# Designing a minibinder against a BrnT family toxin

The target is a bacterial BrnT family toxin.

Target sequence: MRYQFDWNPQKEQQNIRKHGISFRQAATIFRDPNQLSIYDQAHSKYEDRWITIGLDNTGVLRVVVHTFEEIDKFSCKIRIISARKATNNEARQYQKDH

Starting binder: MTEEELRAKAKRAFRAFELLNGNSSGELTPEQEELAERLLKALLEALAKEKGRGILKLEVKDGDKTYRFKFNKEFLEQ

Backbone model:
Amino acid sequence: MRYQFDWNPQKEQQNIRKHGISFRQAATIFRDPNQLSIYDQAHSKYEDRWITIGLDNTGVLRVVVHTFEEIDKFSCKIRIISARKATNNEARQYQKDH
Amino acid sequence: MTEEELRAKAKRAFRAFELLNGNSSGELTPEQEELAERLLKALLEALAKEKGRGILKLEVKDGDKTYRFKFNKEFLEQ
């Protein structure tokens, strides 16, 4: 799957100040084969919003809110809206059951 | 991926759904374990029916609730 990433630079600056992570770093979670994506029904009235949890390329578990648009069978666009570190409880539950 | 590995992934998907929607219990109820088994069956059927690359979108319904997930098929078929 080929991913095209995009984001609002002002929202990225806000995310760095609030959560300490850039969207460029957050985008690396989509290479994690153990990522999990759930539909964000509460925020999907006007666009297709998802929440994805996965390890970034430094091994830190992240929770990323983003859009998803399929361009064709092998490529998609993802616009990153927010990214944060998973809580300790989220990380513990994410790692439960192998 | 083996069936047991897919079962574990289905359970983790429901745990992630509960945690990200504010339920902090962390344990699946027997009803949620059954929902995870339904997701596993949907995964197995979709992977058997359609091979190749792409994003697999799946739904599991529980009364008025619909749980929606997406998976990268390449990662599931490894």

All structures and binding effects described here are computed, not measured.

1. What does Arg15Asp do to binding, with the starting design as the baseline? Result: Predicted binding is greatly reduced. In the binder's first helix, Arg15 rests against target Gln93 and Lys96 and forms a salt bridge with Asp97. The variant cannot be placed reliably on the target, plausibly because attraction to Asp97 becomes repulsion.

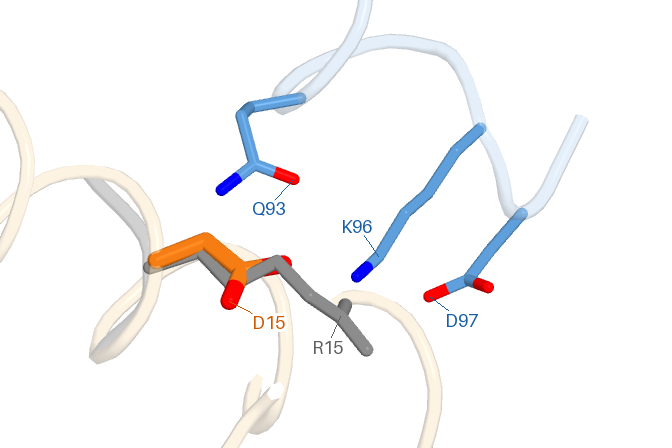
Arg15Asp, with the old side chain gray, the new one orange, and target Gln93, Lys96 and Asp97 blue. Here and below, any dashes link polar atoms that lie close in one sampled model; only those that persist from model to model count as bonds in the text.

2. Does Leu19Tyr weaken binding? Result: No, it is predicted to strengthen it. This first-helix position keeps its contacts with target Glu90 and Gln93 and now reaches Ile53, suggesting that the larger ring fills the space better. This variant becomes the baseline.

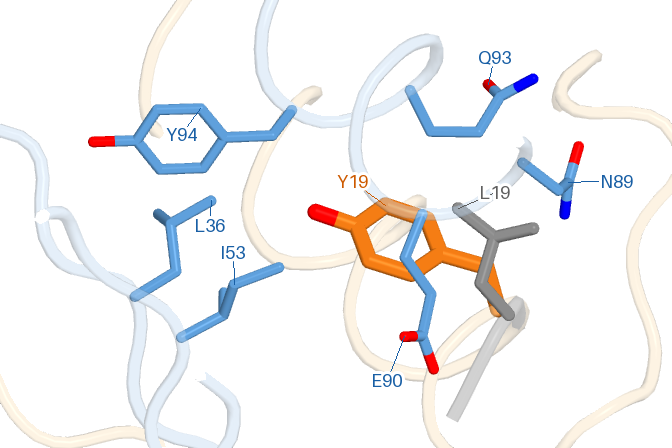
Leu19Tyr beside target Ile53, Glu90 and Gln93.

3. How does Ala16Glu + Phe75Glu affect the bound state? Result: The modelled complex is strongly destabilised. Binder position 16 still meets target Leu36, now setting a charge against a hydrophobic side chain. In the binder's third helix, Phe75 covers target Arg31, Asp32 and Pro33, whereas glutamate keeps only Pro33. Either substitution could be responsible.

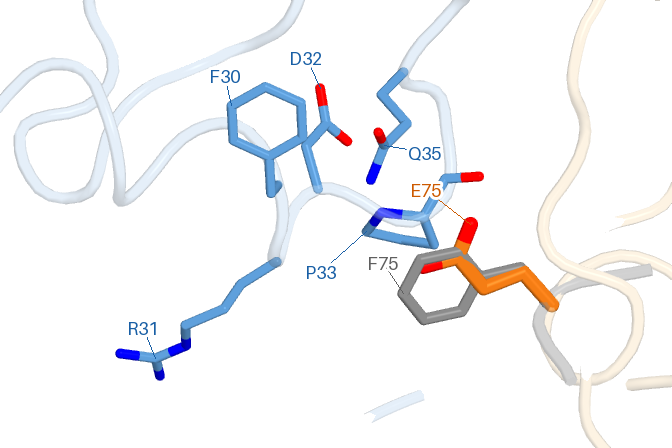
Phe75Glu beside target Arg31, Asp32 and Pro33.

4. Which binds more tightly, Ala13Ser + Tyr19Glu or the baseline? Result: The baseline is predicted to. Serine, like alanine, only grazes target Leu36 and Ile38. Binder Glu19 trades target Ile53 for Asn89 and sits by Glu90, so lost ring packing and like charges may both contribute.

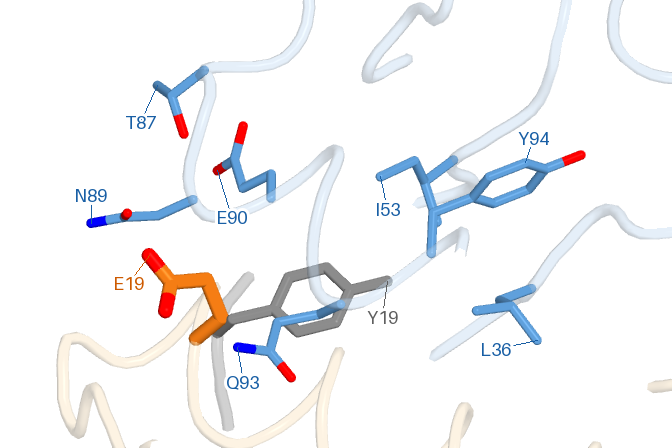
Tyr19Glu beside target Ile53, Asn89, Glu90 and Gln93.

5. What does Ala13Tyr do to binding? Result: Predicted binding is reduced. Tyrosine makes fuller contact than alanine, lying against target Leu36 and Ser37, but binder Lys9 loses its hydrogen bond to target Pro33, and binder Tyr19 leaves target Ile53. The added bulk may displace the first helix.

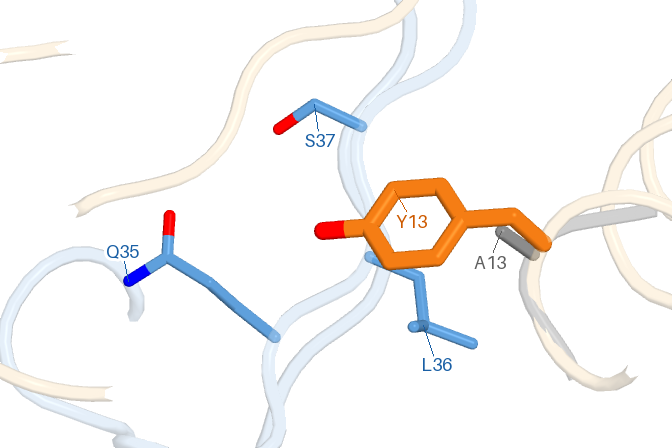
Ala13Tyr beside target Gln35, Leu36 and Ser37.

6. Does Tyr19Gln + Arg53Met weaken binding? Result: Yes, it is predicted to. Glutamine keeps target Glu90 and Gln93 but loses Ile53. In a binder loop, methionine retains arginine's contact with target Phe74 and adds Met1. The missing ring is a plausible cause, though the two effects are not separated.

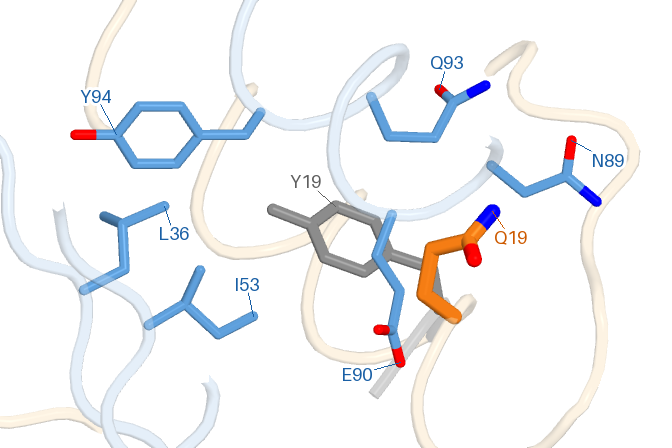
Tyr19Gln beside target Ile53, Glu90 and Gln93.

7. How does Asn72Gly affect the bound state? Result: The modelled complex is strongly destabilised. Asn72, in the binder's second strand, only brushes target Met1 and Tyr3, and glycine makes no lasting contact. That small loss hardly explains the outcome. Glycine may loosen the strand and shift the binder, since its Arg15 also loses the salt bridge to target Asp97.

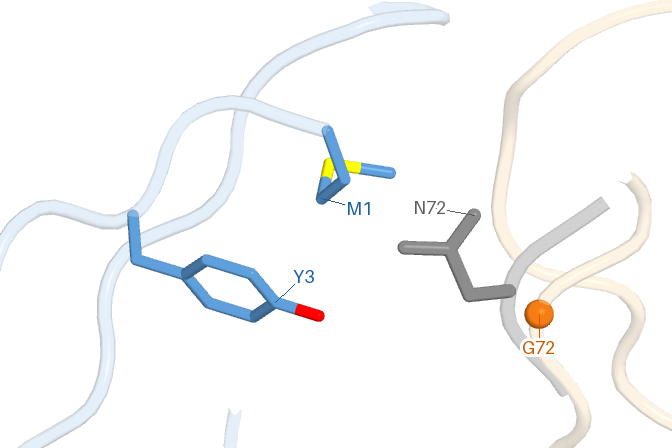
Asn72Gly beside target Met1 and Tyr3.

8. Which binds more tightly, Phe17Tyr + Lys70Leu or the baseline? Result: The variant is predicted to. In the binder's first helix, Tyr17 stays on target Ile38 and adds a hydrogen bond to the Tyr39 backbone. In its second strand, Leu70 keeps lysine's contacts with target Ser37, Trp50 and Phe68 and restores the starting design's backbone hydrogen bond to Ser37. Leucine probably suits those aromatic neighbours better than a charged residue does. Both substitutions join Leu19Tyr in the baseline.

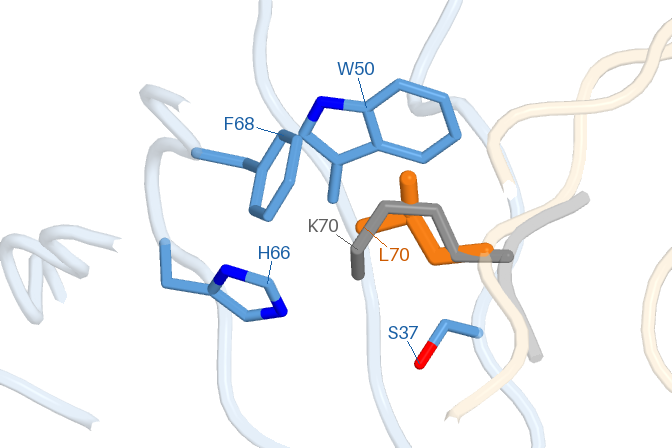
Lys70Leu beside target Ser37, Trp50 and Phe68.

9. What does Ala13Tyr + Tyr19Ile do to binding? Result: Predicted binding is reduced. Binder Tyr13 again presses on target Leu36 and Ser37, while isoleucine keeps target Glu90 and Gln93. Farther away, the binder's loop loses its bonds to target Glu70 and Lys73, which may reflect a shifted fit.

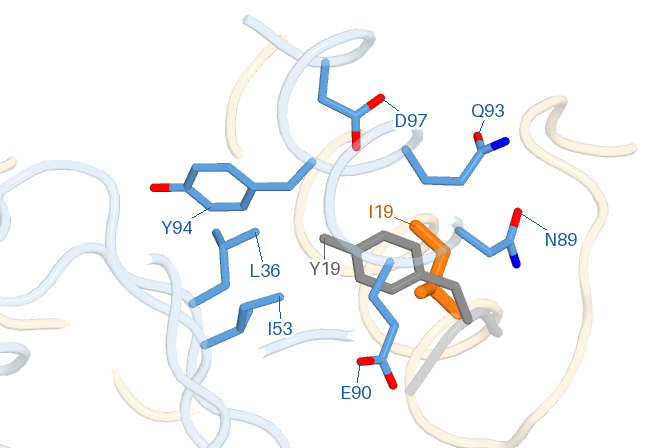
Tyr19Ile beside target Glu90 and Gln93.

10. Does Arg15Ala + Leu20Lys weaken binding? Result: Yes, the predicted loss is large. Alanine gives up arginine's hydrogen bonding to target Gln93 and salt bridge to Asp97. Binder Lys20 gains a salt bridge to target Asp40 and keeps Ile38 and Ile51, but loses Ile53, Val63 and Glu90. The new charge pair apparently cannot repay these losses.

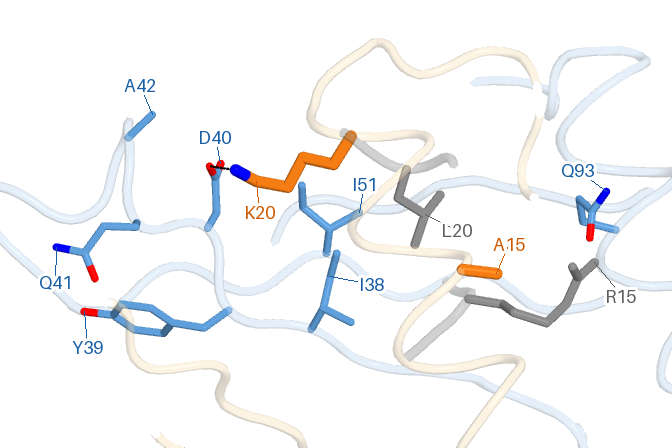
Arg15Ala + Leu20Lys with target Ile38, Asp40, Ile51 and Gln93.

11. How does Gly26Leu + Glu27Asp affect the bound state? Result: Its predicted stability is about the same, so the baseline stays. In this binder loop, position 26 loses a faint contact with target Gln93, while position 27, previously unengaged, forms a salt bridge with target Lys96. Water may compete with that pairing and limit its value.

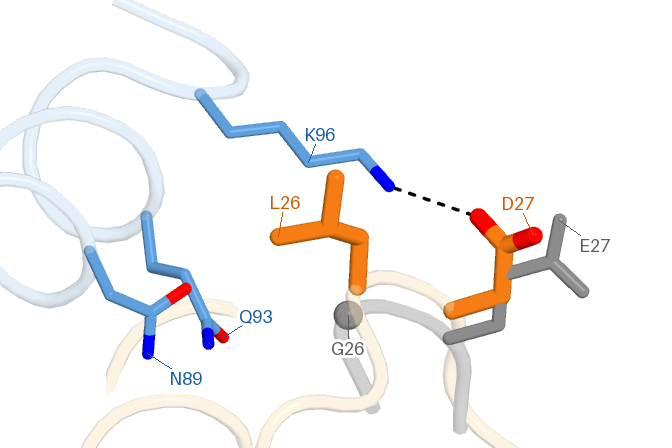
Gly26Leu + Glu27Asp beside target Asn89, Gln93 and Lys96.

12. Which binds more tightly, Tyr19Ile alone or the baseline? Result: The baseline is predicted to. Both side chains meet target Glu90 and Gln93, but contacts elsewhere fall away, including that of binder Leu20 with target Glu90. A branched side chain may seat the helix less well than a flat ring.

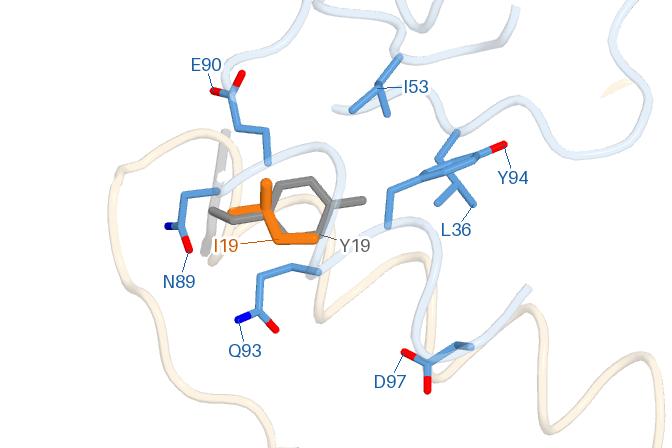
Tyr19Ile among target Ile53, Glu90, Gln93 and Tyr94.

13. What does Arg53Lys do to binding? Result: Predicted binding is essentially unaltered, and the baseline stays. Lysine keeps the positive charge but exchanges the salt bridge with target Glu70 for contact with Phe74, so that bridge seems dispensable.

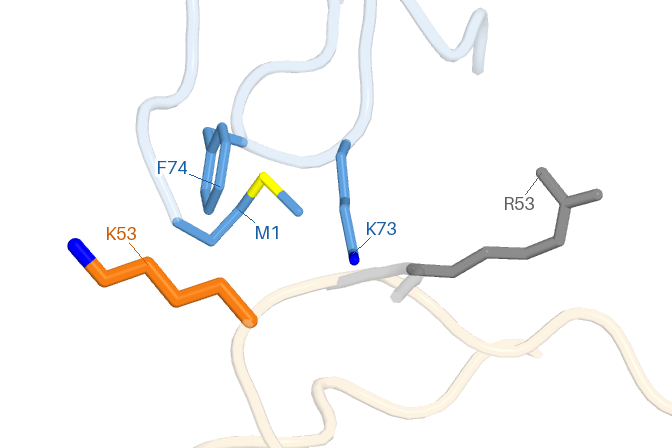
Arg53Lys near target Met1, Lys73 and Phe74, with the old binder laid onto the new pose.

14. Does Lys9Leu + Ala13Leu weaken binding? Result: Yes, it is predicted to. Binder Leu9 cannot make lysine's hydrogen bond to the target's Pro33 backbone and only skims Leu36. Binder Leu13 settles against target Leu36 as binder Ala16 loses it. The missing bond, crowding or both could be responsible.

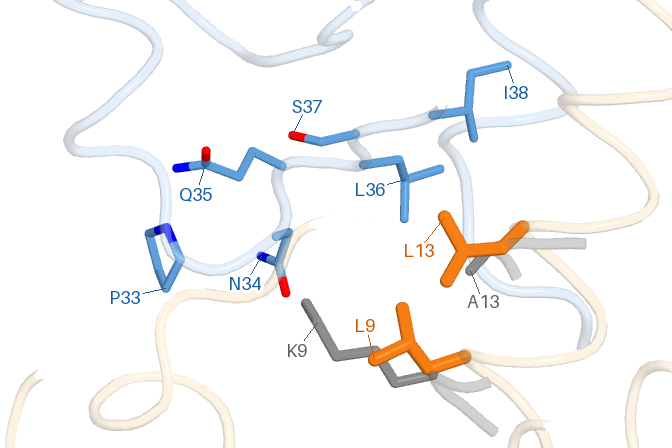
Lys9Leu + Ala13Leu beside target Pro33, Leu36 and Ile38.

15. How does Gly26Leu + Arg53Lys affect the bound state? Result: The modelled complex is about as stable as before, and neither substitution is kept. Leucine meets target Gln93 more fully than glycine does, while lysine gives up target Glu70 for glancing contacts with Met1, Lys73 and Phe74. Both loop positions appear tolerant.

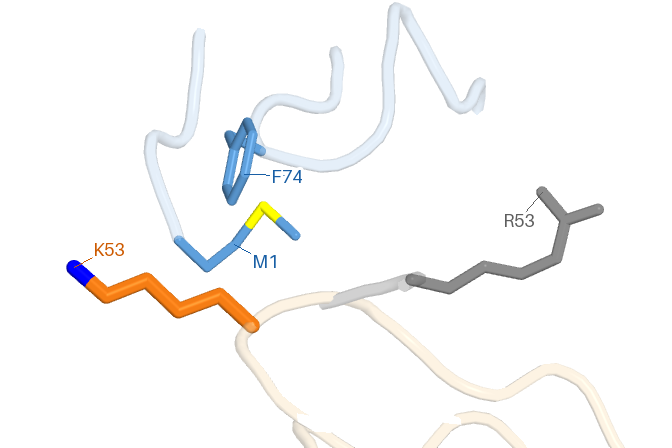
Arg53Lys near target Met1 and Phe74, with the old binder laid onto the new pose.

16. Which binds more tightly, Tyr17Phe + Arg53Lys or the baseline? Result: Neither; they look equivalent in the prediction, so the baseline stays. Phenylalanine keeps target Ile38 but loses the hydrogen bond to Tyr39, and lysine again leaves target Glu70. Since Arg53Lys alone changes little, the hydroxyl of binder Tyr17 seems optional, pointing indirectly to Lys70Leu as the source of variant 8's gain.

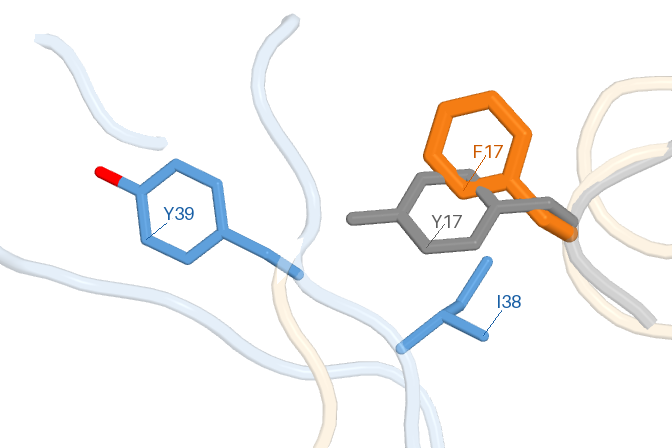
Tyr17Phe beside target Ile38 and Tyr39.

17. What does Ala13Trp + Asn23Tyr do to binding? Result: Predicted binding is greatly reduced. Tryptophan leans on target Leu36, while binder Ala16 and Leu20 lose target Leu36 and Ile53, respectively. Binder loop position 23 merely swaps a light touch on target Asn89 for one on Gln41. Crowding by tryptophan is the likelier explanation, though it is not tested alone.

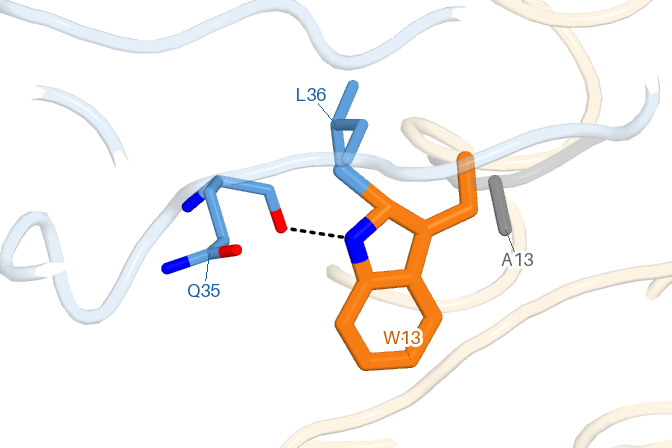
Ala13Trp beside target Gln35 and Leu36.

18. Does Gly26Leu alone weaken binding? Result: No, predicted binding looks unaffected, and the baseline stays. Where glycine grazes target Gln93, leucine's backbone forms a hydrogen bond to Lys96. Its contacts differ in each variant that carries it, suggesting a mobile loop.

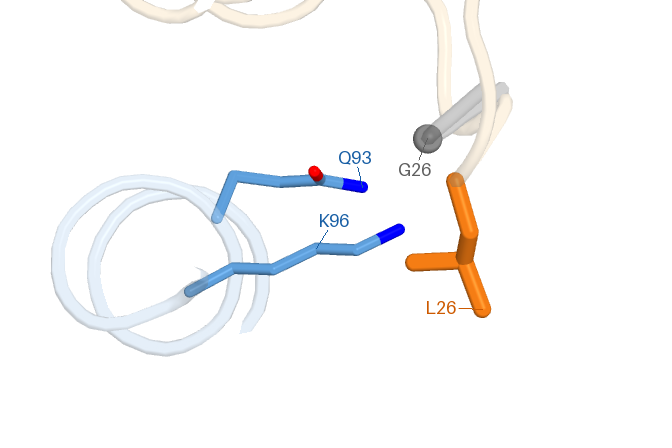
Gly26Leu beside target Gln93 and Lys96.

The best design overall is variant 8, carrying Phe17Tyr + Leu19Tyr + Lys70Leu. It is predicted to bind far better than the starting design, and its interface is modelled with confidence.

Final binder: MTEEELRAKAKRAFRAYEYLNGNSSGELTPEQEELAERLLKALLEALAKEKGRGILKLEVKDGDKTYRFLFNKEFLEQ

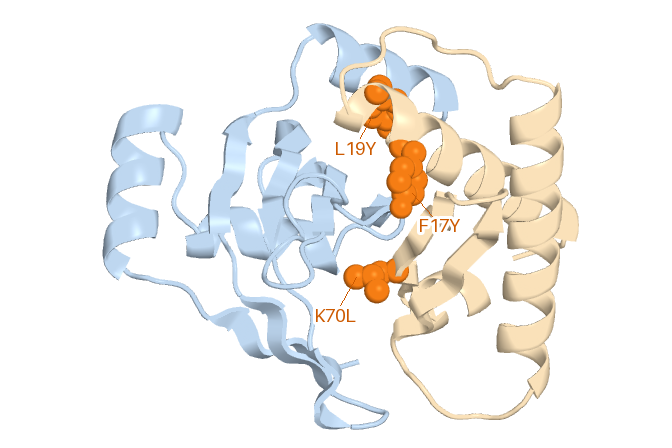
The whole final complex, with the target pale blue, the binder pale orange and the side chains of Phe17Tyr + Leu19Tyr + Lys70Leu as orange spheres.

What does this target want from a binder? Along the binder's first helix, the predictions favour arginine at 15 to pair with target Asp97, and tyrosine at 19, over leucine or isoleucine, against target Glu90 and Gln93. The best model also has an aromatic ring at 17 on target Ile38, leucine at 20 in the target's hydrophobic patch of Ile38, Ile51, Ile53 and Val63, and lysine at 9 bonded to target Pro33. Small alanines at 13 and 16 appear to let the helix sit close to target Leu36.

The binder's second strand pairs with the target backbone at Ser37 and Tyr39. Here the predictions favour leucine at 70 against target Trp50 and Phe68, and asparagine at 72 beside target Tyr3. Just beyond the strand, binder Phe75 covers target Arg31 to Pro33.

The predictions argue against aspartate at binder position 15, bulk at 13 and glycine at 72. Charges at 16, 20 and 75 also look risky, although that evidence comes only from paired substitutions. The changes at loop positions 26 and 27, and lysine at 53, make little predicted difference even as bonds come and go, so a close fit along the helix and strand appears to matter more than extra loop contacts.